# Substitutions in a nanobody against a HigA family antidote protein

The target is the addiction module antidote protein, HigA family, from Acidaminococcus.

Target sequence: MSNTIVYEDGTAFHPGSYLEDLLDDWQMTPAQFAHKLGKPLETVDQLLAGEIPVDLELASKLEEATEISAAAWLNLQFMFDEKVEAHKK

Starting nanobody, numbered sequentially rather than by an antibody scheme: EVQLVESGGGLVQPGGSLTLSCAASGFTGGGYLMAWYRQAPGKKRELVAGISIGGYTKYMDSVKGRFTISRDNAKNSVYLQMNSLRAEDTAVYYCARVEFDPINPLRNYTSWGQGTLVTVSS

Modelled complex:
């Protein structure tokens, strides 16, 4: 697992790290969230572990399940991708 | 106060192309993303494509390879090049500017344009 990557100048947070915090706040298990999301538990486990990206389809399902806008989830993915890309040079 | 004005919609044959434009005006004070949404009759508004201020893009699967989102930060404008159009692309297309809270990026505010109608008719 790493839904976060620590660099010398900061940390890249995968959208899964934000989902992990939400599930903790709601006291909801990954299995319960997978049912609400309409996706297999494996997908939720992979998202929480930062192993899959949030694409627009997943962002839309996250909006339905969390009431946090698809644009917010997409932006978290952009922020992660930009931070990771900045450390490849 | 952000104002968004879309243009470029119209009637086009299947396989045709259109370029949608969106001019944004108003104060910009933080990180934001620009997006195109669409809403077909009887359906909910869906996110079609998004572009970060740094130029990263994502697309819904059904438009990948056919649609290209781009932005010109100097003109505060965003564009959607739509190629190989299909009947299912018929919708009102909305430009959106999404501002995110710098402390809690799950909090956001969306400014919407008026929409521009795209009709793909065989």
């Amino acid at each position: 697992m790493s839904n976060t990557i620590v660099y010398e100048d900061g940390t890249a947070f995968h959208p899964g790290s934000y989902l992990e915090d939400l599930l903790d706040d709601w006291q909801m298990t990954p299995a319960q969230f997978a049912h609400k999301l309409g996706k297999p538990l494996e997908t939720v486990d992979q998202l929480l572990a930062g192993e899959i990206p949030v694409d627009l389809e997943l962002a839309s399902k996250l909006e339905e399940a969390t009431e946090i806008s698809a644009a917010a989830w997409l932006n978290l993915q952009f922020m992660f991708d930009e931070k990771v890309e900045a450390h490849k040079k | 106060e952000v104002q968004l004005v879309e243009s470029g919609g119209g009637l086009v044959q299947p396989g045709g192309s259109l370029t949608l434009s969106c001019a944004a005006s108003g104060f910009t004070g933080g990180g934001y993303l620009m997006a195109w949404y669409r809403q077909a009759p009887g359906k909910k508004r869906e996110l079609v494509a998004g572009i970060s201020i740094g130029g990263y893009t994502k697309y819904m699967d059904s438009v990948k390879g056919r649609f290209t989102i781009s932005r010109d930060n100097a003109k505060n404008s965003v564009y959607l090049q739509m190629n190989s159009l299909r009947a299912e692309d018929t919708a009102v297309y909305y430009c959106a500017r999404v501002e995110f809270d710098p402390i809690n990026p799950l909090r956001n505010y969306t400014s919407w344009g008026q929409g521009t109608l795209v009709t793909v008719s065989s």

Every structure and outcome described here comes from a computational prediction, and none from an experiment.

## Step 1: T57K

What happens when T57, in the binder's CDR2, becomes lysine?

Result: T57K is predicted to bind about as tightly as the starting design, which remains the template for the next substitution. Both threonine and lysine only graze target F78. A position so little involved in the interface can apparently take a longer, charged side chain without gain or penalty.

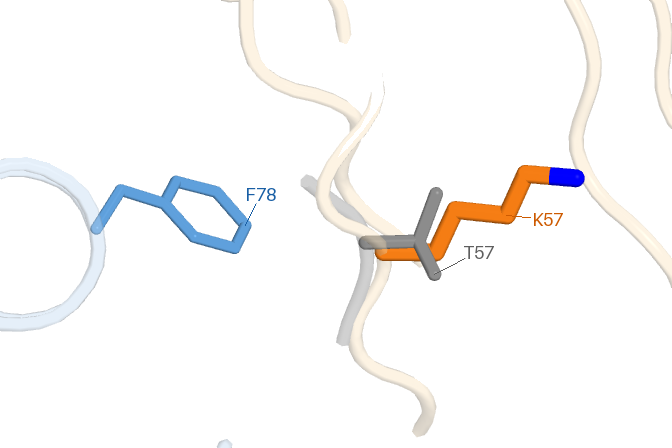
T57K is shown with target F78, with the old side chain in gray, the new one in orange and the target residue in blue. Throughout, dashed lines are the polar contacts of just the one model drawn; some don't hold up in repeat predictions, and the text doesn't count them.

## Step 2: F100R

How does the binder respond to arginine in place of F100 in CDR3?

Result: F100R is predicted to bind far more weakly, and the template keeps F100. The phenylalanine ring rests against A71, A72 and N75 on a target helix, whereas the arginine variant cannot be placed reliably. The alanine methyl groups offer a nonpolar surface, which probably suits a hydrophobic ring much better than a charged group that needs water or polar partners.

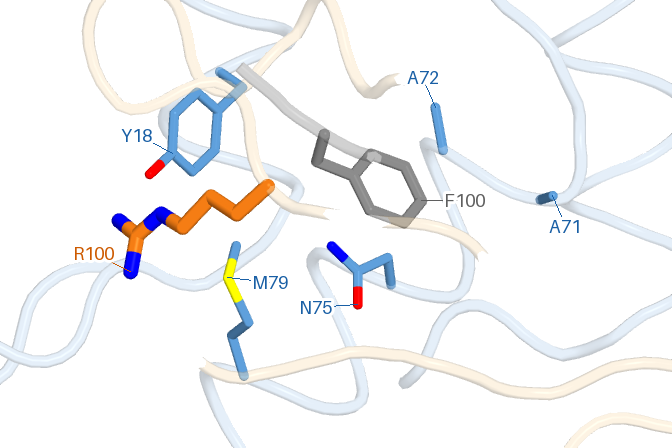
F100R is shown with target Y18, A71, A72, N75 and M79.

## Step 3: K58I

What is the effect of exchanging K58 in CDR2 for isoleucine?

Result: With K58I, the binder is predicted to bind more weakly, so the substitution is dropped. Lysine lies along target L56, L74, Q77 and F78 and forms a salt bridge with D81. Isoleucine keeps the hydrophobic contacts but reaches neither Q77 nor D81. It seems to give up those polar partners without supplying anything in return.

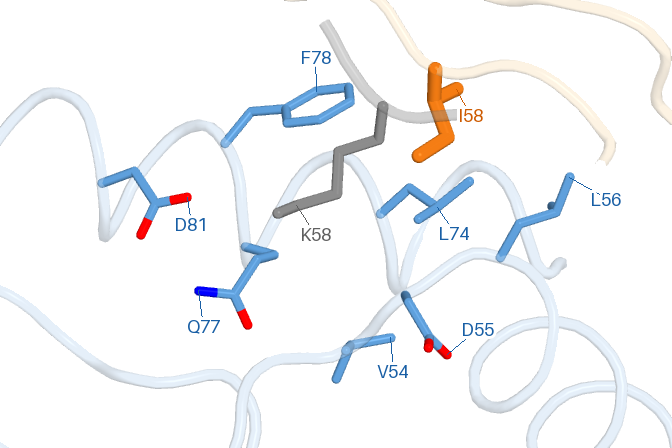
K58I is shown with target L56, L74, Q77, F78 and D81.

## Step 4: G50H and N108I

How does the binder fare with G50H in CDR2 and N108I in CDR3 together?

Result: This variant is predicted to bind far more weakly, and neither substitution is kept. In the template, binder G50 sits at the edge of contact with target L74 and F78, and binder N108 hydrogen bonds to target S69. The variant has no dependable modelled position. Histidine may crowd a space that glycine leaves open, and an isoleucine side chain cannot hydrogen bond, but their effects cannot be separated.

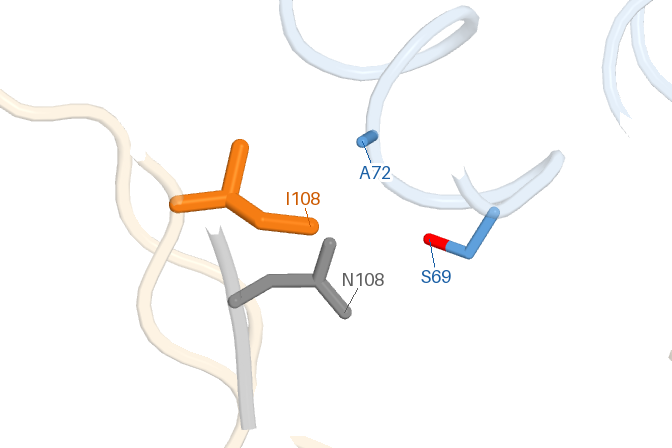
N108I is shown with target S69 and A72.

## Step 5: Y56G and V98I

What follows from combining Y56G in CDR2 with V98I in CDR3?

Result: Predicted binding is essentially unchanged, and the template stays as it is. Binder Y56 lies against target F78, D81, E82 and E85, while glycine merely brushes F78 and E82. Binder K58 also loses its contact with target Q77. At binder position 98, isoleucine meets target A71 just as valine does. The tyrosine may contribute less than its contacts suggest, or the larger isoleucine may offset its loss.

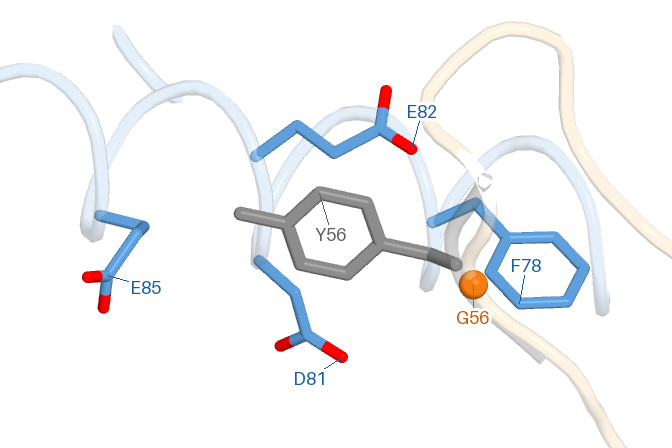
Y56G is shown with target F78, D81, E82 and E85.

## Step 6: L106E

What does glutamate do in place of L106 in CDR3?

Result: L106E is predicted to bind far more weakly, so leucine stays. It nestles against target Y18, I68 and L76, a largely hydrophobic patch. The glutamate variant's placement is too uncertain to assign contacts. A likely explanation is the cost of stripping water from a carboxylate where no positive charge awaits it.

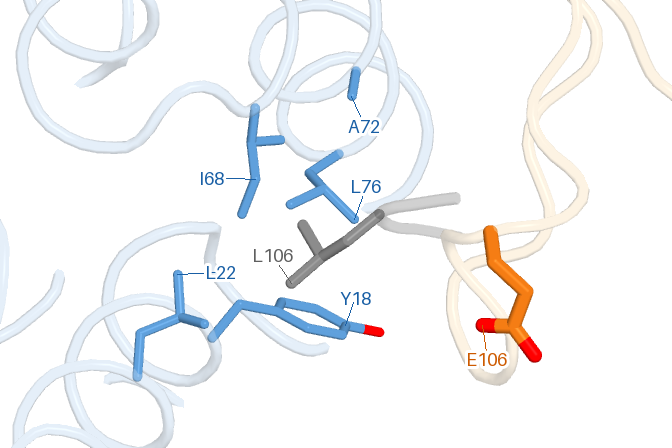
L106E is shown with target Y18, L22, I68, A72 and L76, with the variant laid onto the template's pose.

## Step 7: F100Y

How does adding a hydroxyl to the CDR3 ring, through F100Y, affect the binder?

Result: The tyrosine variant is predicted to bind more weakly and is set aside. Binder F100 covers target A71, A72 and N75, but no trustworthy arrangement emerges for tyrosine. The loss is smaller than with arginine, which suggests that keeping the ring helps, while the hydroxyl adds length or polarity that the site accommodates poorly.

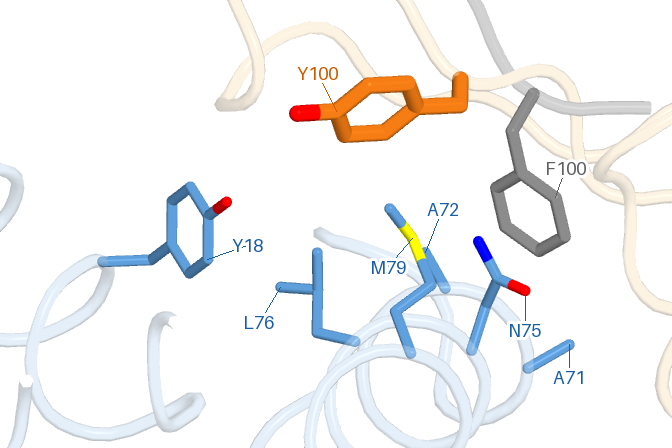
F100Y is shown with target Y18, A71, A72, N75, L76 and M79.

## Step 8: V98M

What happens when V98 in CDR3 becomes methionine?

Result: V98M is predicted to bind far more weakly, and the template retains valine. Valine sits against target A71, while the methionine variant cannot be positioned with confidence. Both are hydrophobic, so shape is the likelier cause. Isoleucine is tolerated alongside Y56G in step 5, hinting that this space accepts compact, branched side chains better than a long one.

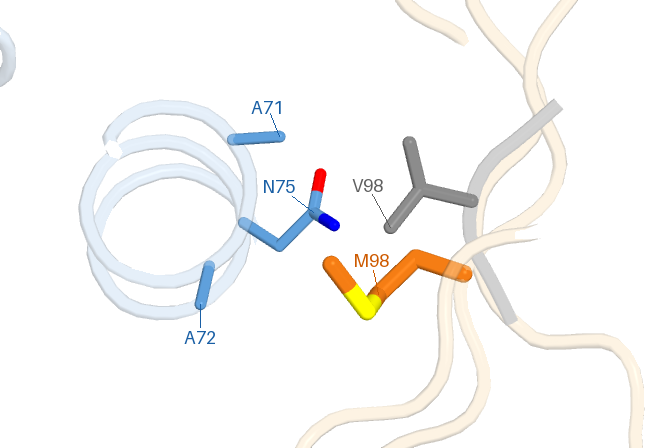
V98M is shown with target A71, A72 and N75.

## Step 9: F100I

How does isoleucine compare with phenylalanine at CDR3 position 100?

Result: The binder carrying F100I is predicted to bind more weakly, so F100 remains. Isoleucine still touches target N75 but loses the ring's contacts with A71 and A72. Hydrophobicity alone appears insufficient. Taken with the arginine and tyrosine variants, this points to a preference for a broad, flat side chain without a polar tip.

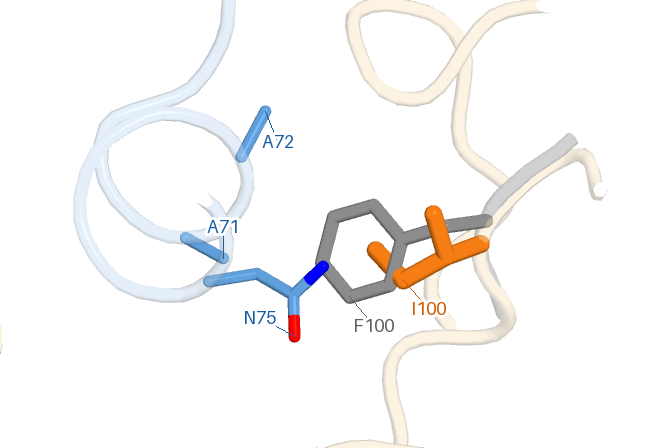
F100I is shown with target A71, A72 and N75.

## Step 10: K58S

What is the effect of shortening K58 in CDR2 to serine?

Result: K58S is predicted to bind more tightly, and this variant becomes the template. Serine gives up the salt bridge to target D81 and the packing against L56 and Q77. It stays in contact with target L74 and F78 and gains a hydrogen bond to the backbone of L56.

Isoleucine also loses the salt bridge, but has no hydroxyl to offer. A backbone hydrogen bond from a short side chain may be worth more here than a charge pair at the end of a flexible one.

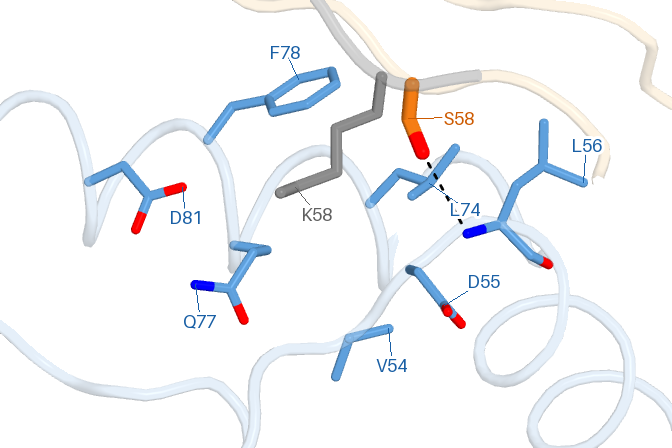
K58S is shown with target L56, L74, Q77, F78 and D81.

## Step 11: S52E and L106F

How does the template respond to S52E in CDR2 together with L106F in CDR3?

Result: The variant is predicted to bind far more weakly, and both substitutions are discarded. Binder position 52 touches target F78 as either serine or glutamate. Binder F106 keeps leucine's contacts with target Y18, I68 and L76, but trades L22 for W73.

Elsewhere, binder Y56 loses target E82, while binder S58 loses target F78 and now rests against L56 without the backbone hydrogen bond. Glutamate may be repelled by nearby target E82, or the bulky ring may shift the binder. Neither can be blamed alone.

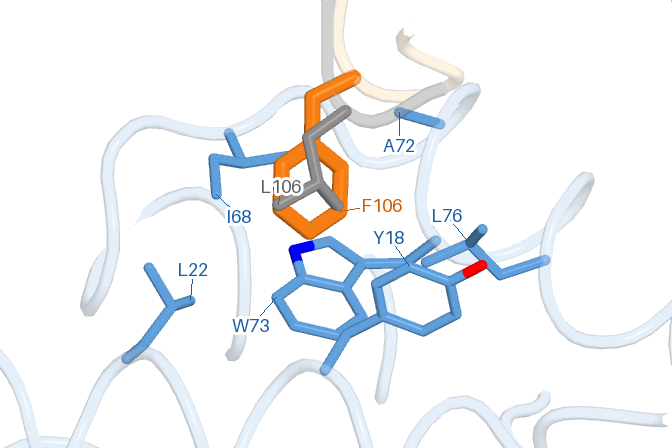
L106F is shown with target Y18, L22, I68, A72, W73 and L76.

## Step 12: L106V

What comes of trimming L106 in CDR3 to valine?

Result: L106V leaves predicted binding about the same, and the template keeps leucine. Valine holds on to target Y18 and I68 but falls short of L22 and L76, while binder S52 picks up a hydrogen bond to target E82. The contrast with glutamate suggests that staying nonpolar matters more than filling the whole patch, although the added hydrogen bond may compensate in part.

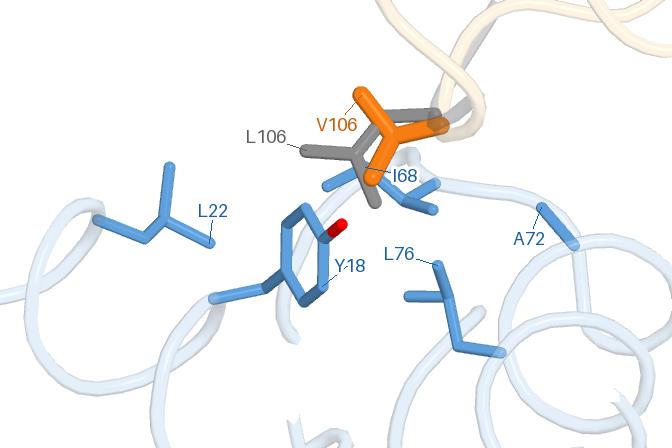
L106V is shown with target Y18, L22, I68, A72 and L76.

## Step 13: N108D

What happens when N108 in CDR3 becomes aspartate?

Result: With N108D, the binder is predicted to bind more tightly, and the substitution joins K58S in the template. Asparagine and aspartate both hydrogen bond to target S69, so the contacts alone do not explain the gain. One possibility is that a carboxylate accepts a stronger hydrogen bond than an amide of nearly the same shape.

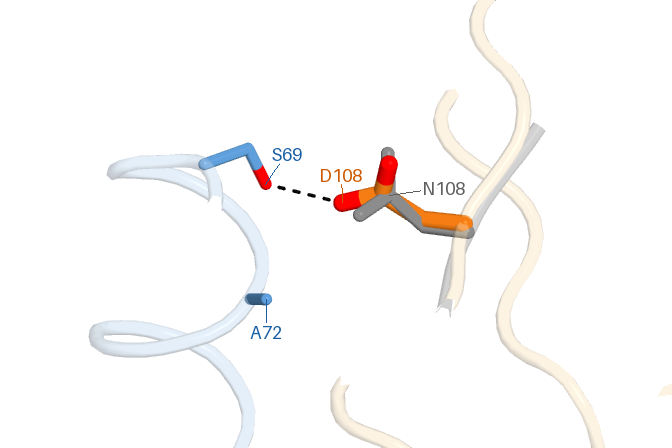
N108D is shown with target S69 and A72.

## Step 14: G31N and G54A

How does the binder fare with G31N in CDR1 and G54A in CDR2?

Result: This variant is predicted to bind more tightly, and both substitutions enter the template. Binder G31 has no consistent target contact, whereas N31 hydrogen bonds to target N75. Binder L33 also comes into contact with N75. At binder position 54, glycine and alanine alike only skim target E82.

The new hydrogen bond is a plausible contributor, and replacing either glycine could stiffen its loop. Because the substitutions arrive together, neither earns sole credit.

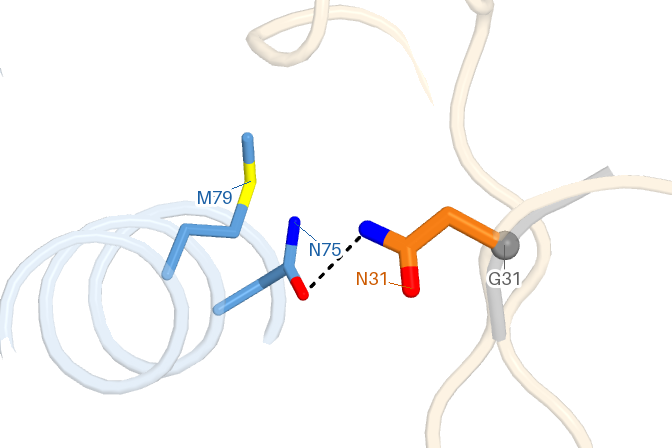
G31N is shown with target N75 and M79.

## Step 15: S58T and L106H

What follows from pairing S58T in CDR2 with L106H in CDR3?

Result: The resulting binder is predicted to bind far more weakly, so the template is unchanged. Threonine keeps serine's contacts with target L74 and F78 but, despite its hydroxyl, lacks the hydrogen bond to the L56 backbone. Histidine retains target I68 and loses Y18, L22 and L76. Binder L33 also parts from target N75.

The extra methyl may misalign threonine's hydroxyl, and the polar histidine ring may suit the hydrophobic patch poorly. Either or both could account for the loss.

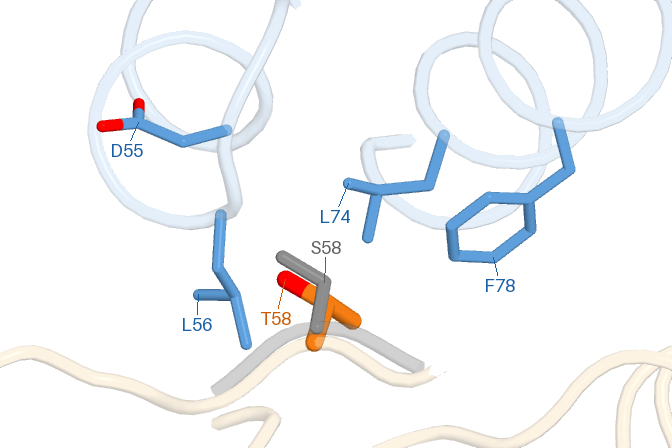
S58T is shown with target D55, L56, L74 and F78.

## Step 16: L106D

How does aspartate compare with leucine at CDR3 position 106?

Result: L106D is predicted to bind far more weakly and is not kept. Of leucine's target partners Y18, L22, I68 and L76, only I68 remains. Binder N31 loses its hydrogen bond to target N75, binder F100 loses target A71, and binder F100 and P102 now touch target M79. As with glutamate, a negative charge seems ill suited to this patch, and here it appears to unsettle neighboring contacts too.

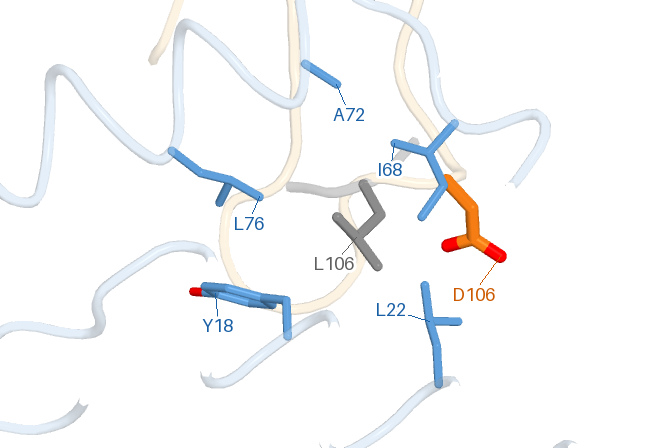
L106D is shown with target Y18, L22, I68, A72 and L76.

## The best design

The template from step 14 is the best overall. It carries G31N, G54A, K58S and N108D, has a confidently modelled interface, and is predicted to bind far more tightly than the starting design.

Final sequence: EVQLVESGGGLVQPGGSLTLSCAASGFTGGNYLMAWYRQAPGKKRELVAGISIAGYTSYMDSVKGRFTISRDNAKNSVYLQMNSLRAEDTAVYYCARVEFDPINPLRDYTSWGQGTLVTVSS

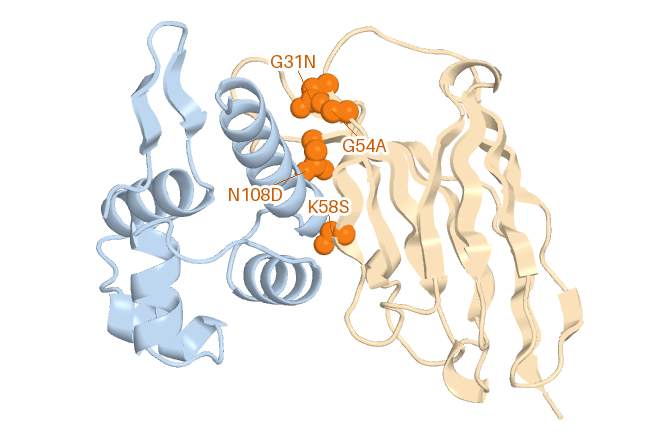
The final complex is shown with the target in pale blue, the binder in pale orange and the side chains that differ from the start as orange spheres.

## What this target wants from a binder

The predictions favor a hydrophobic center built from CDR3. Binder V98 and F100 cover the target helix around A71, with a compact, branched side chain preferred at 98 and phenylalanine at 100. Binder L106, beside P105, meets the patch formed by target Y18, L22, I68 and L76, where valine serves about as well.

Around that center, they favor short polar side chains: serine at binder position 58 for the target L56 backbone, and aspartate at binder position 108 for target S69. Binder N31, which reaches target N75, is favored in combination with binder A54. Binder position 57 tolerates lysine, and Y56 can give way to glycine, at least alongside V98I.

The predictions argue against acidic residues at binder position 106, methionine at 98, isoleucine at 58, and arginine, tyrosine or isoleucine at 100. G50H with N108I, S52E with L106F, and S58T with L106H are disfavored as pairs. Overall, they favor keeping the central contacts nonpolar and well fitted, with hydrogen bonds arranged around them.